Mutating a minibinder against a DUF1659 protein

The target is a DUF1659 domain-containing protein from Bacillales.

Target sequence: MATIEFKSAIGRVHFDGGMTEEGKLIRKSKSYRHIAENVPADNLYTALNELASLSTLPFIGAEKVETSEVYD

Starting binder sequence: NSSNLKGIIITVTAKDENGNPVTMEFPADMSPKDLVRKMMRRLKSIDAQVAAFRLLSRRLKKLDPDEAEELGEEFLSVLGLPPNQ

A model of the two together, with the target as the first chain:
């Protein structure tokens, strides 16, 4: 019987970095490793949003990137 | 400089996992790791920890934004983990 098992997660915040002189959008991001498996979404967002508030750049959004192993 | 934090106490009141108010005093010159450890010893639920972190971070940000960033990095690294034995 196959199993899916949590391996790791990172939290990432994205900022609007403005544009180049050529008109390309600049995105800046900051990643936070070692996000535990069972952190509820509201709690994770609040912590990430608090960290995002330290930047002078406009906050665009936050994400969680989770990796799981699939094995038997 | 970081010595400007000496003698400054940040007071945070949060509810613990039972709904009881807890008041904590944080020397502002305490290391980010020790600030997180002190908070996590008093508050055992994720909700309480995040609420206290938010208050502590906002107060520390006004004093030293770089220390507030380090606090947040340290907090995220332990958030949701079981307490150390």
């Amino acid at each position: 019987m196959a199993t899916i098992e949590f391996k790791s997660a990172i939290g990432r915040v994205h900022f609007d970095g403005g544009m180049t002189e050529e008109g390309k959008l600049i995105r800046k991001s900051k990643s936070y490793r070692h996000i535990a498996e069972n952190v509820p979404a509201d709690n994770l967002y609040t912590a990430l949003n608090e960290l995002a508030s330290l930047s002078t750049l406009p906050f665009i959004g936050a994400e969680k990137v989770e990796t799981s192993e699939v094995y038997d | 400089n970081s010595s400007n934090l000496k003698g400054i106490i940040i007071t945070v009141t949060a509810k613990d996992e039972n709904g009881n108010p807890v008041t904590m005093e944080f020397p502002a010159d305490m290391s980010p790791k020790d600030l997180v450890r002190k908070m996590m010893r008093r508050l055992k639920s994720i909700d309480a920890q995040v609420a206290a972190f938010r208050l502590l971070s906002r107060r520390l940000k006004k004093l030293d934004p770089d220390e507030a960033e380090e606090l947040g990095e340290e907090f995220l690294s332990v958030l949701g983990l079981p307490p150390n034995q």

Every structure and every change in binding described here is a computer prediction, not a measurement.

The first candidate applies p.Ser57Lys/p.Glu69Met to the starting binder, our initial baseline. Ser57, in the binder's second helix, rests against target Glu50, while Glu69, in its third, forms a salt bridge with target Lys30 and touches Leu54. What do these mutations do to the predicted strength of the complex?

Result: They weaken it greatly, leaving no reliable binding pose. Methionine cannot keep the salt bridge, which may matter, but either mutation could be responsible. The baseline stays, as it does until a candidate beats it.

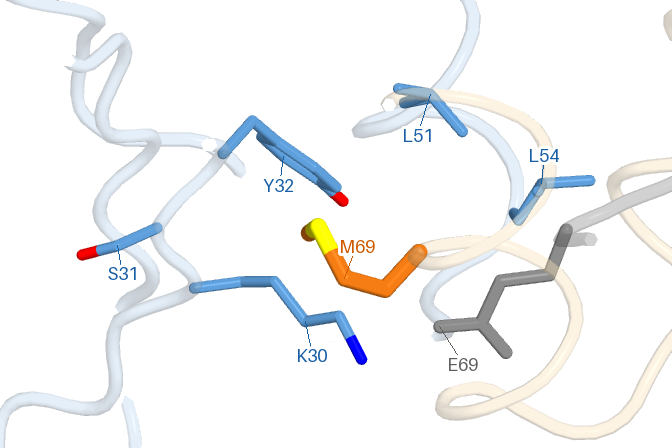
Binder p.Glu69Met overlaid on the baseline pose, with the old side chain gray, the new one orange, and target residues including Lys30 and Leu54 blue. In every panel, a dashed line is a polar contact in that particular model; the description keeps to bonds found in a majority of the models.

Next, p.Leu76Arg replaces a third-helix leucine nestled against target Tyr32, Leu48 and Leu51. Is the predicted binder better, worse or equivalent?

Result: A far worse binder, with no dependable placement on the target. This hydrophobic patch probably cannot compensate for burying arginine's charge.

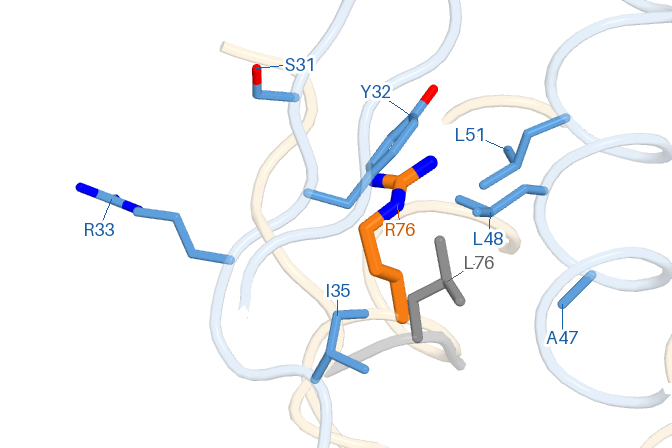
Binder p.Leu76Arg overlaid on the baseline pose, near target Tyr32, Leu48 and Leu51.

Were the binder to carry p.Phe53Arg, replacing a second-helix ring that lies against target Ala47 and Glu50, how would it fare?

Result: Likely far worse than the baseline, and its pose is uncertain. Arginine could in principle pair with target Glu50, but the ring's nonpolar cover over the target helix seems more valuable.

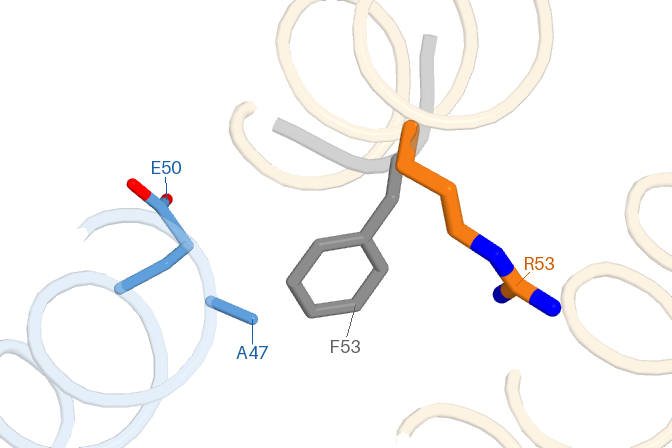
Binder p.Phe53Arg overlaid on the baseline pose, beside target Ala47 and Glu50.

In the second helix, p.Ile46Ser changes a side chain that touches target Pro40 and Asn43. Does it undermine the baseline's predicted binding?

Result: Yes, it undermines it. Binder Ser46 hydrogen-bonds to target Asn43 but no longer reaches Pro40. Elsewhere, binder Phe53 meets target Leu51, binder Ser57 hydrogen-bonds to target Glu50, and binder Lys61 touches target Ser53, while binder Arg58 loses its packing and salt bridge with target Glu50. The gains apparently do not repay the losses.

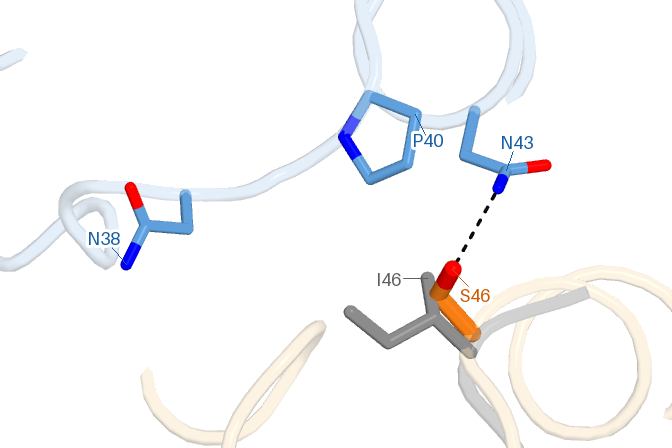
Binder p.Ile46Ser with target Asn38, Pro40 and Asn43.

The candidate p.Glu73Val/p.Phe75Tyr alters the third helix, where Glu73 pairs with target Lys30 and leans on Tyr32, and binder Phe75 contacts target Ala47. What does it do to the modelled strength of the complex?

Result: It weakens it sharply, and no trustworthy pose emerges. Removing the salt bridge, adding a hydroxyl at a nonpolar contact, or both could be the cause.

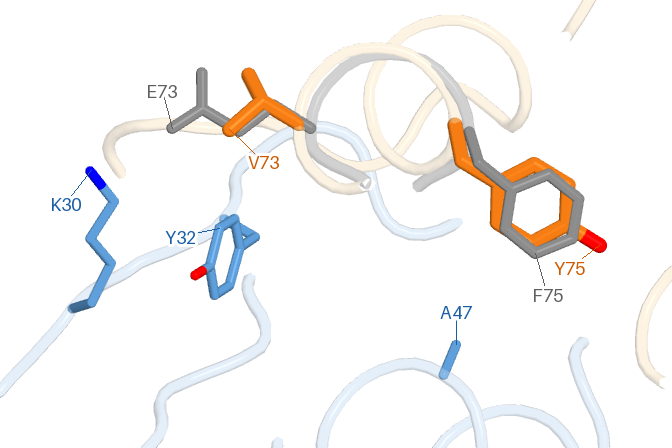
Binder p.Glu73Val/p.Phe75Tyr overlaid on the baseline pose, with target Lys30, Tyr32 and Ala47.

Evaluate p.Val50Ile, at a second-helix position that sits against target Asn43 and Thr46: is the predicted binder better, worse or equivalent?

Result: A much worse binder, which cannot be placed with confidence. Isoleucine is only one carbon larger, so the fit against the target helix may leave very little spare room.

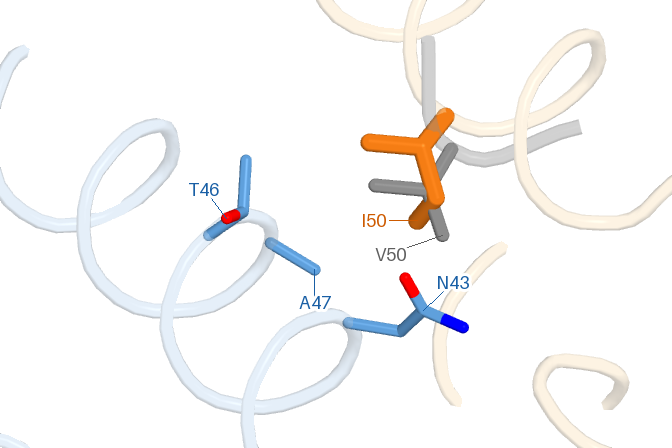
Binder p.Val50Ile with target Asn43, Thr46 and Ala47.

With p.Ile46Pro/p.Val50Leu, the binder would replace both the isoleucine touching target Pro40 and Asn43 and the valine touching target Asn43 and Thr46. How would it fare?

Result: Likely much worse than the baseline, with no settled pose. Proline may distort the second helix, and leucine may crowd the site as isoleucine seems to, though their effects cannot be separated.

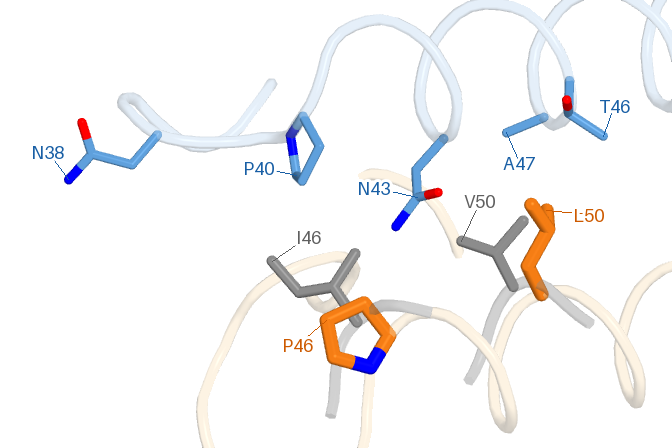
Binder p.Ile46Pro/p.Val50Leu with target Pro40, Asn43 and Thr46.

The pair p.Arg58Leu/p.Glu73Val changes a second-helix arginine that lies along target Glu50 in a salt bridge, and the glutamate engaging target Lys30 and Tyr32. Does it undermine what the baseline is predicted to do well?

Result: Yes, severely, and the binding arrangement becomes uncertain. Neither nonpolar replacement can form a salt bridge, which suggests that charge pairing helps position the helices, without showing which pairing matters more.

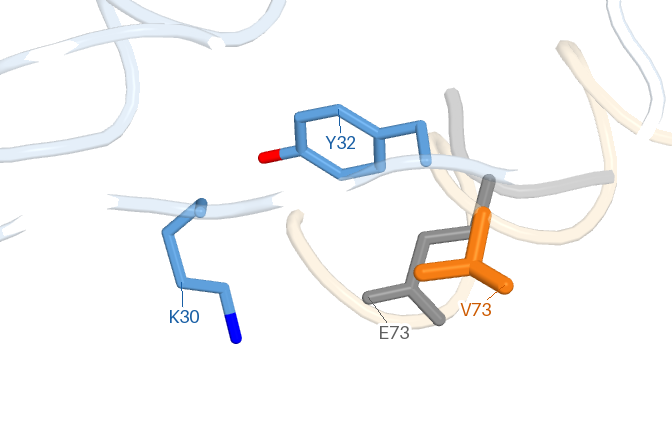
The binder's p.Glu73Val mutation with target Lys30 and Tyr32.

In the loop after the third helix, p.Leu81Lys replaces a leucine that only grazes target Ala36. What does it do to the predicted strength of the complex?

Result: It strengthens it, and this candidate becomes the baseline. Binder Lys81 hydrogen-bonds to the backbone of target His34 and lies against Ala36, although binder Leu76 loses touch with target Leu48. Lysine probably suits this target loop because its carbon chain can pack while its amino tip reaches a backbone carbonyl.

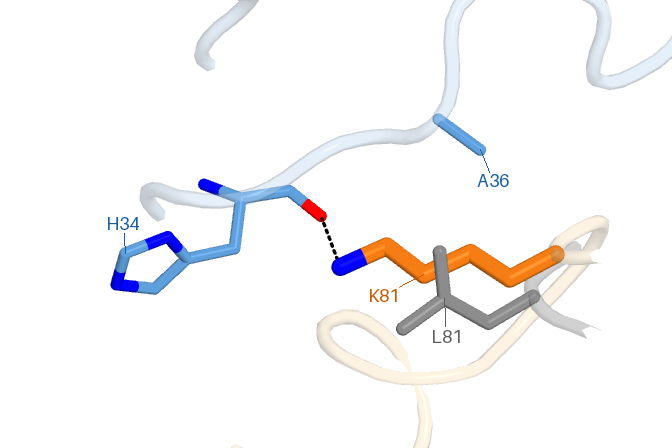
Binder p.Leu81Lys with target His34 and Ala36.

Now evaluate p.Asp47Asn/p.Phe75Gly. Asp47, in the binder's second helix, hydrogen-bonds to target Asn43, and binder Phe75 covers target Ala47. Should we expect a better, worse or equivalent binder?

Result: A far worse binder is predicted, with no reliable pose. Glycine removes the ring and tends to loosen helices, a plausible cause, but neutralizing the aspartate may also contribute.

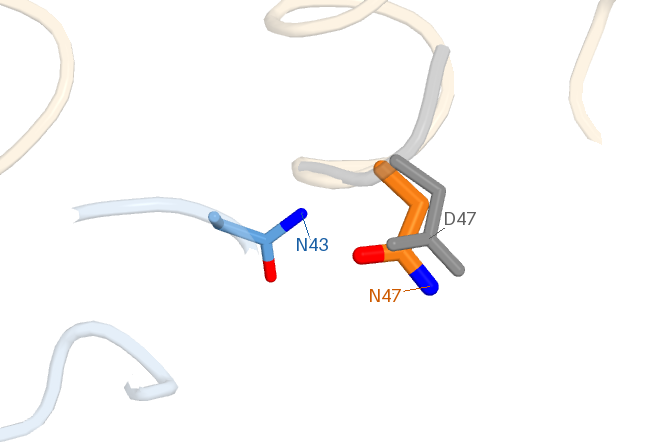
Binder p.Asp47Asn overlaid on the baseline pose, beside target Asn43.

Suppose the binder carries p.Lys61Trp. In the current baseline, this second-helix lysine hydrogen-bonds to target Ser53 and rests on Leu54. How would the candidate fare?

Result: Likely far worse than the baseline. Binder Trp61 still touches target Leu54, but the hydrogen bond is gone. Binder Glu69 shifts its packing from target Leu54 to Lys30, and binder Leu76 regains target Leu48. The lost polar contact and the ring's bulk may both be costly.

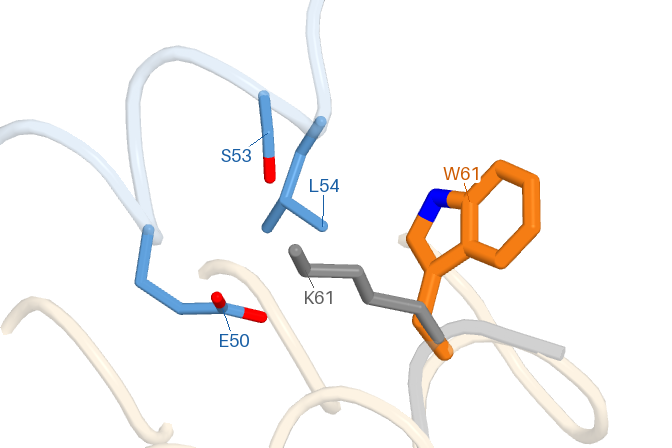
Binder p.Lys61Trp with target Glu50, Ser53 and Leu54.

The mutation p.Leu76Ser revisits the third-helix leucine, which now sits among target Tyr32, Ile35 and Leu51. Does it undermine the baseline's modelled binding?

Result: Yes, badly, leaving no convincing pose. Serine is probably too small and polar to fill this patch. Together with the arginine candidate, it points to a need for nonpolar bulk here.

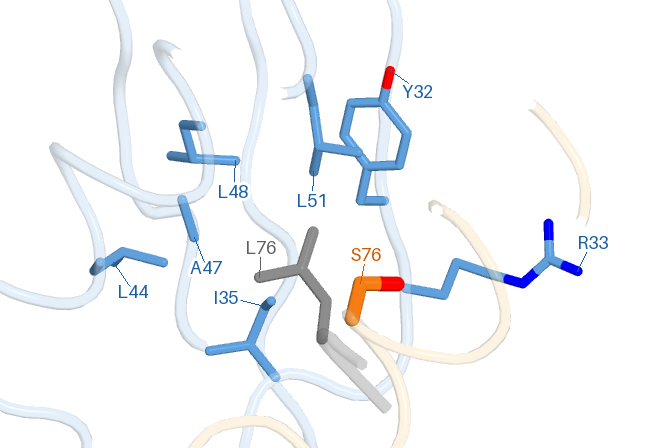
Binder p.Leu76Ser with target Tyr32, Ile35, Leu48 and Leu51.

In p.Phe75Tyr/p.Lys81Gly, the mutations fall on the ring contacting target Ala47 and the loop lysine holding target His34 and Ala36. What happens to the computed strength of the complex?

Result: It drops steeply, and the binder's placement is unclear. Glycine cannot make the lysine's side-chain contacts. Tyrosine at binder position 75 again accompanies a large loss, but with a second mutation each time, its share is unknown.

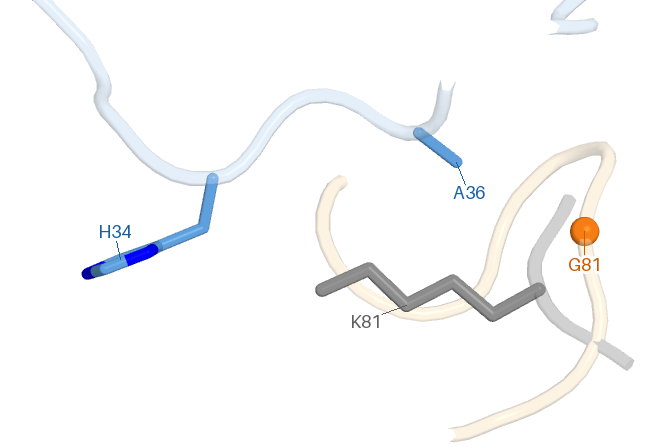
The binder's p.Lys81Gly mutation with target His34 and Ala36.

Evaluate p.Pro65Tyr, early in the third helix, where proline only brushes target Leu54: is the predicted binder better, worse or equivalent?

Result: A much worse binder, lacking a dependable pose. So faint a contact does not explain this. Proline may help shape the start of the helix, or tyrosine may not fit.

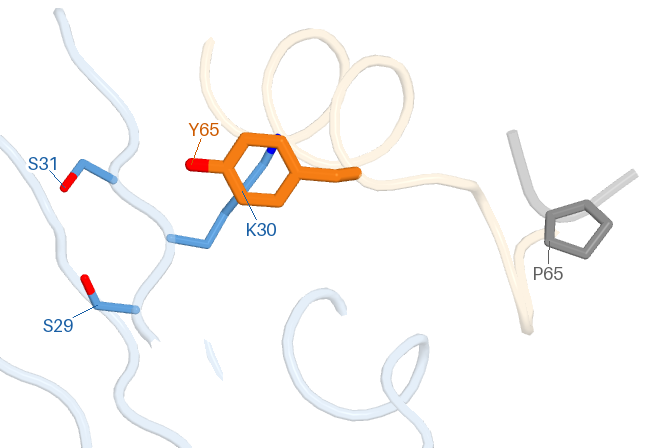
Binder p.Pro65Tyr overlaid on the baseline pose, near target Ser29, Lys30 and Ser31.

Were the binder to carry p.Ala68Ile, enlarging a third-helix residue that scarcely reaches target Leu54, how would it fare?

Result: Likely far worse than the baseline. Binder Ile68 presses against target Leu51, Leu54 and Ser55. Meanwhile binder Phe53 trades target Ala47 for Leu51, binder Ser57 gains a hydrogen bond to target Glu50, and binder Arg58 loses its packing and salt bridge with that glutamate. The added bulk appears to gain local contact at the expense of the neighboring helix's fit.

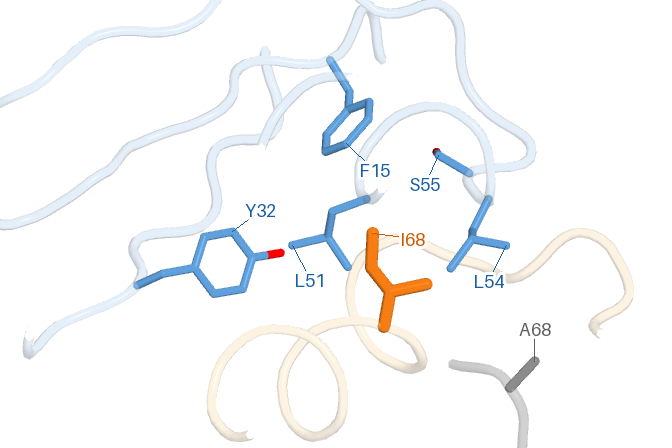
Binder p.Ala68Ile, with the baseline binder overlaid on the new pose, near target Leu51, Leu54 and Ser55.

The candidate p.Ser77Glu/p.Lys81Glu changes a third-helix serine that skims target His34, and the lysine that bonds to the backbone of that histidine and touches target Ala36. Does it undermine the baseline's predicted binding?

Result: Yes, greatly. Binder Glu77 settles against target His34, but binder Glu81 loses the hydrogen bond and hardly reaches target Ala36. A negatively charged glutamate side chain cannot donate to a backbone carbonyl, which makes position 81 the likelier cause.

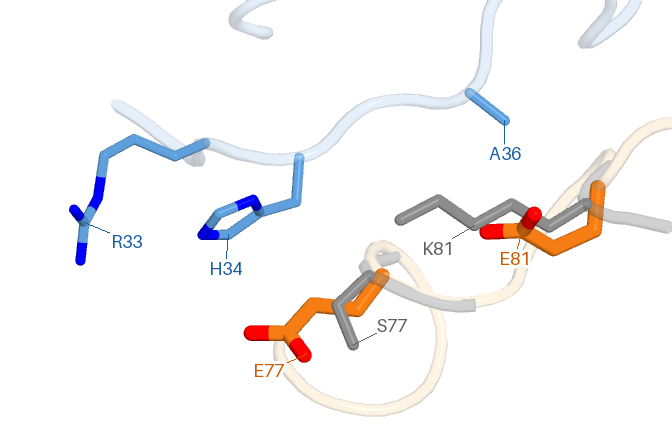
Binder p.Ser77Glu/p.Lys81Glu with target Arg33, His34 and Ala36.

With p.Ser57Phe/p.Ser77Glu, two binder serines change, the first in marginal contact with target Glu50 and the second with target His34. What does this do to the predicted strength of the complex?

Result: It strengthens it, and both mutations join the baseline. Binder Phe57 spreads across target Glu50, Leu51 and Leu54, binder Glu77 rests on target His34, and binder Leu76 recovers target Leu48. The ring plausibly helps by covering the target's leucines, though neither mutation is tested alone.

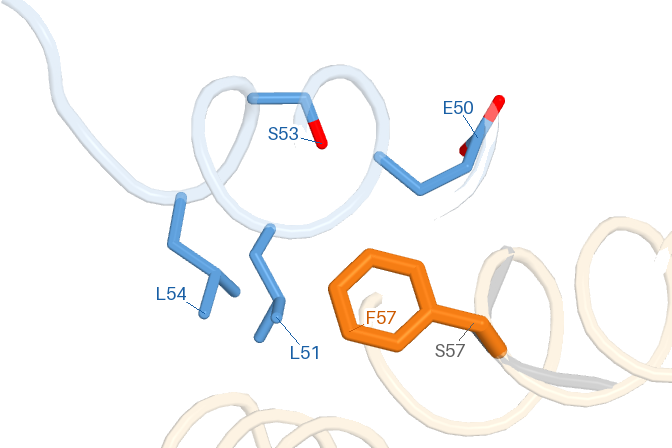
The binder's p.Ser57Phe mutation with target Glu50, Leu51 and Leu54.

Evaluate p.Arg54Leu/p.Phe57Arg in the second helix. Binder Arg54 lies against target Glu50 and forms a salt bridge with it, while binder Phe57 covers target Glu50, Leu51 and Leu54. Is the predicted binder better, worse or equivalent?

Result: A far worse binder, with no credible pose, so the baseline stands. The candidate removes an arginine already paired with the glutamate and puts one beside the target's leucines, and either could account for the loss.

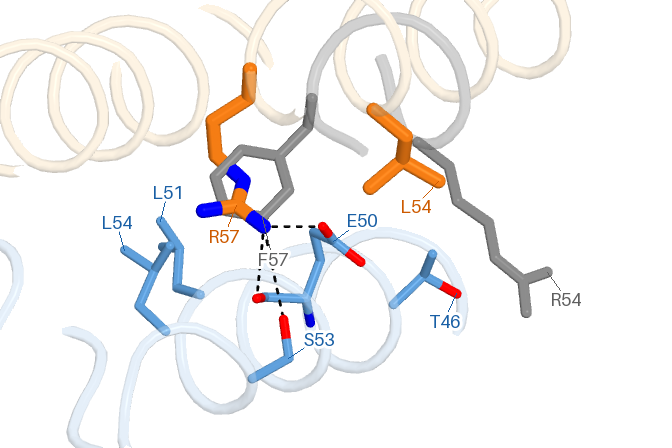
Binder p.Arg54Leu/p.Phe57Arg with target Glu50, Leu51 and Leu54.

The best design overall carries p.Ser57Phe/p.Ser77Glu/p.Leu81Lys. It is predicted to bind far better than the starting binder, and its interface is modelled with confidence.

Final binder sequence: NSSNLKGIIITVTAKDENGNPVTMEFPADMSPKDLVRKMMRRLKSIDAQVAAFRLLFRRLKKLDPDEAEELGEEFLEVLGKPPNQ

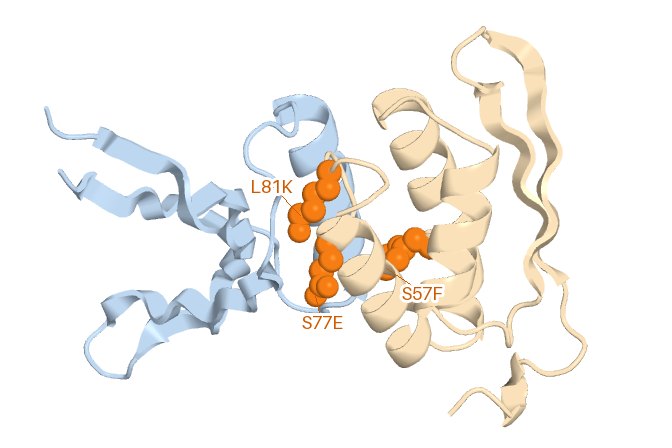
The whole final complex, with the target pale blue, the binder pale orange, and the side chains that differ from the start as orange spheres.

Against this target, the predictions favor a hydrophobic center with a close fit. Binder Leu76 fills the patch formed by target Tyr32, Ile35, Leu48 and Leu51. Binder Phe53 and Phe75 cover target Ala47, and binder Phe57 extends the aromatic surface over target Leu51 and Leu54. Near target Asn43, the binder does best with nonpolar Ile46 and compact Val50, alongside the hydrogen bond from Asp47.

Around that center, the predictions favor matched polar partners: binder Arg54 and Arg58 for target Glu50, binder Glu69 for target Lys30, and binder Lys61 for target Ser53. Binder Glu73, Glu77 and Leu79 rest on target Tyr32, His34 and Val39, respectively. At binder position 81, the favored side chain is lysine, a long hydrogen-bond donor able to reach the backbone of target His34.

The predictions argue against arginine at binder positions 53 and 76, serine at 46 and 76, and the bulkier replacements tried at 50, 61, 65 and 68. They also disfavor trading salt bridges for nonpolar side chains, although that evidence comes only from paired mutations. New contacts look most useful when the existing salt bridges and hydrogen bonds survive them.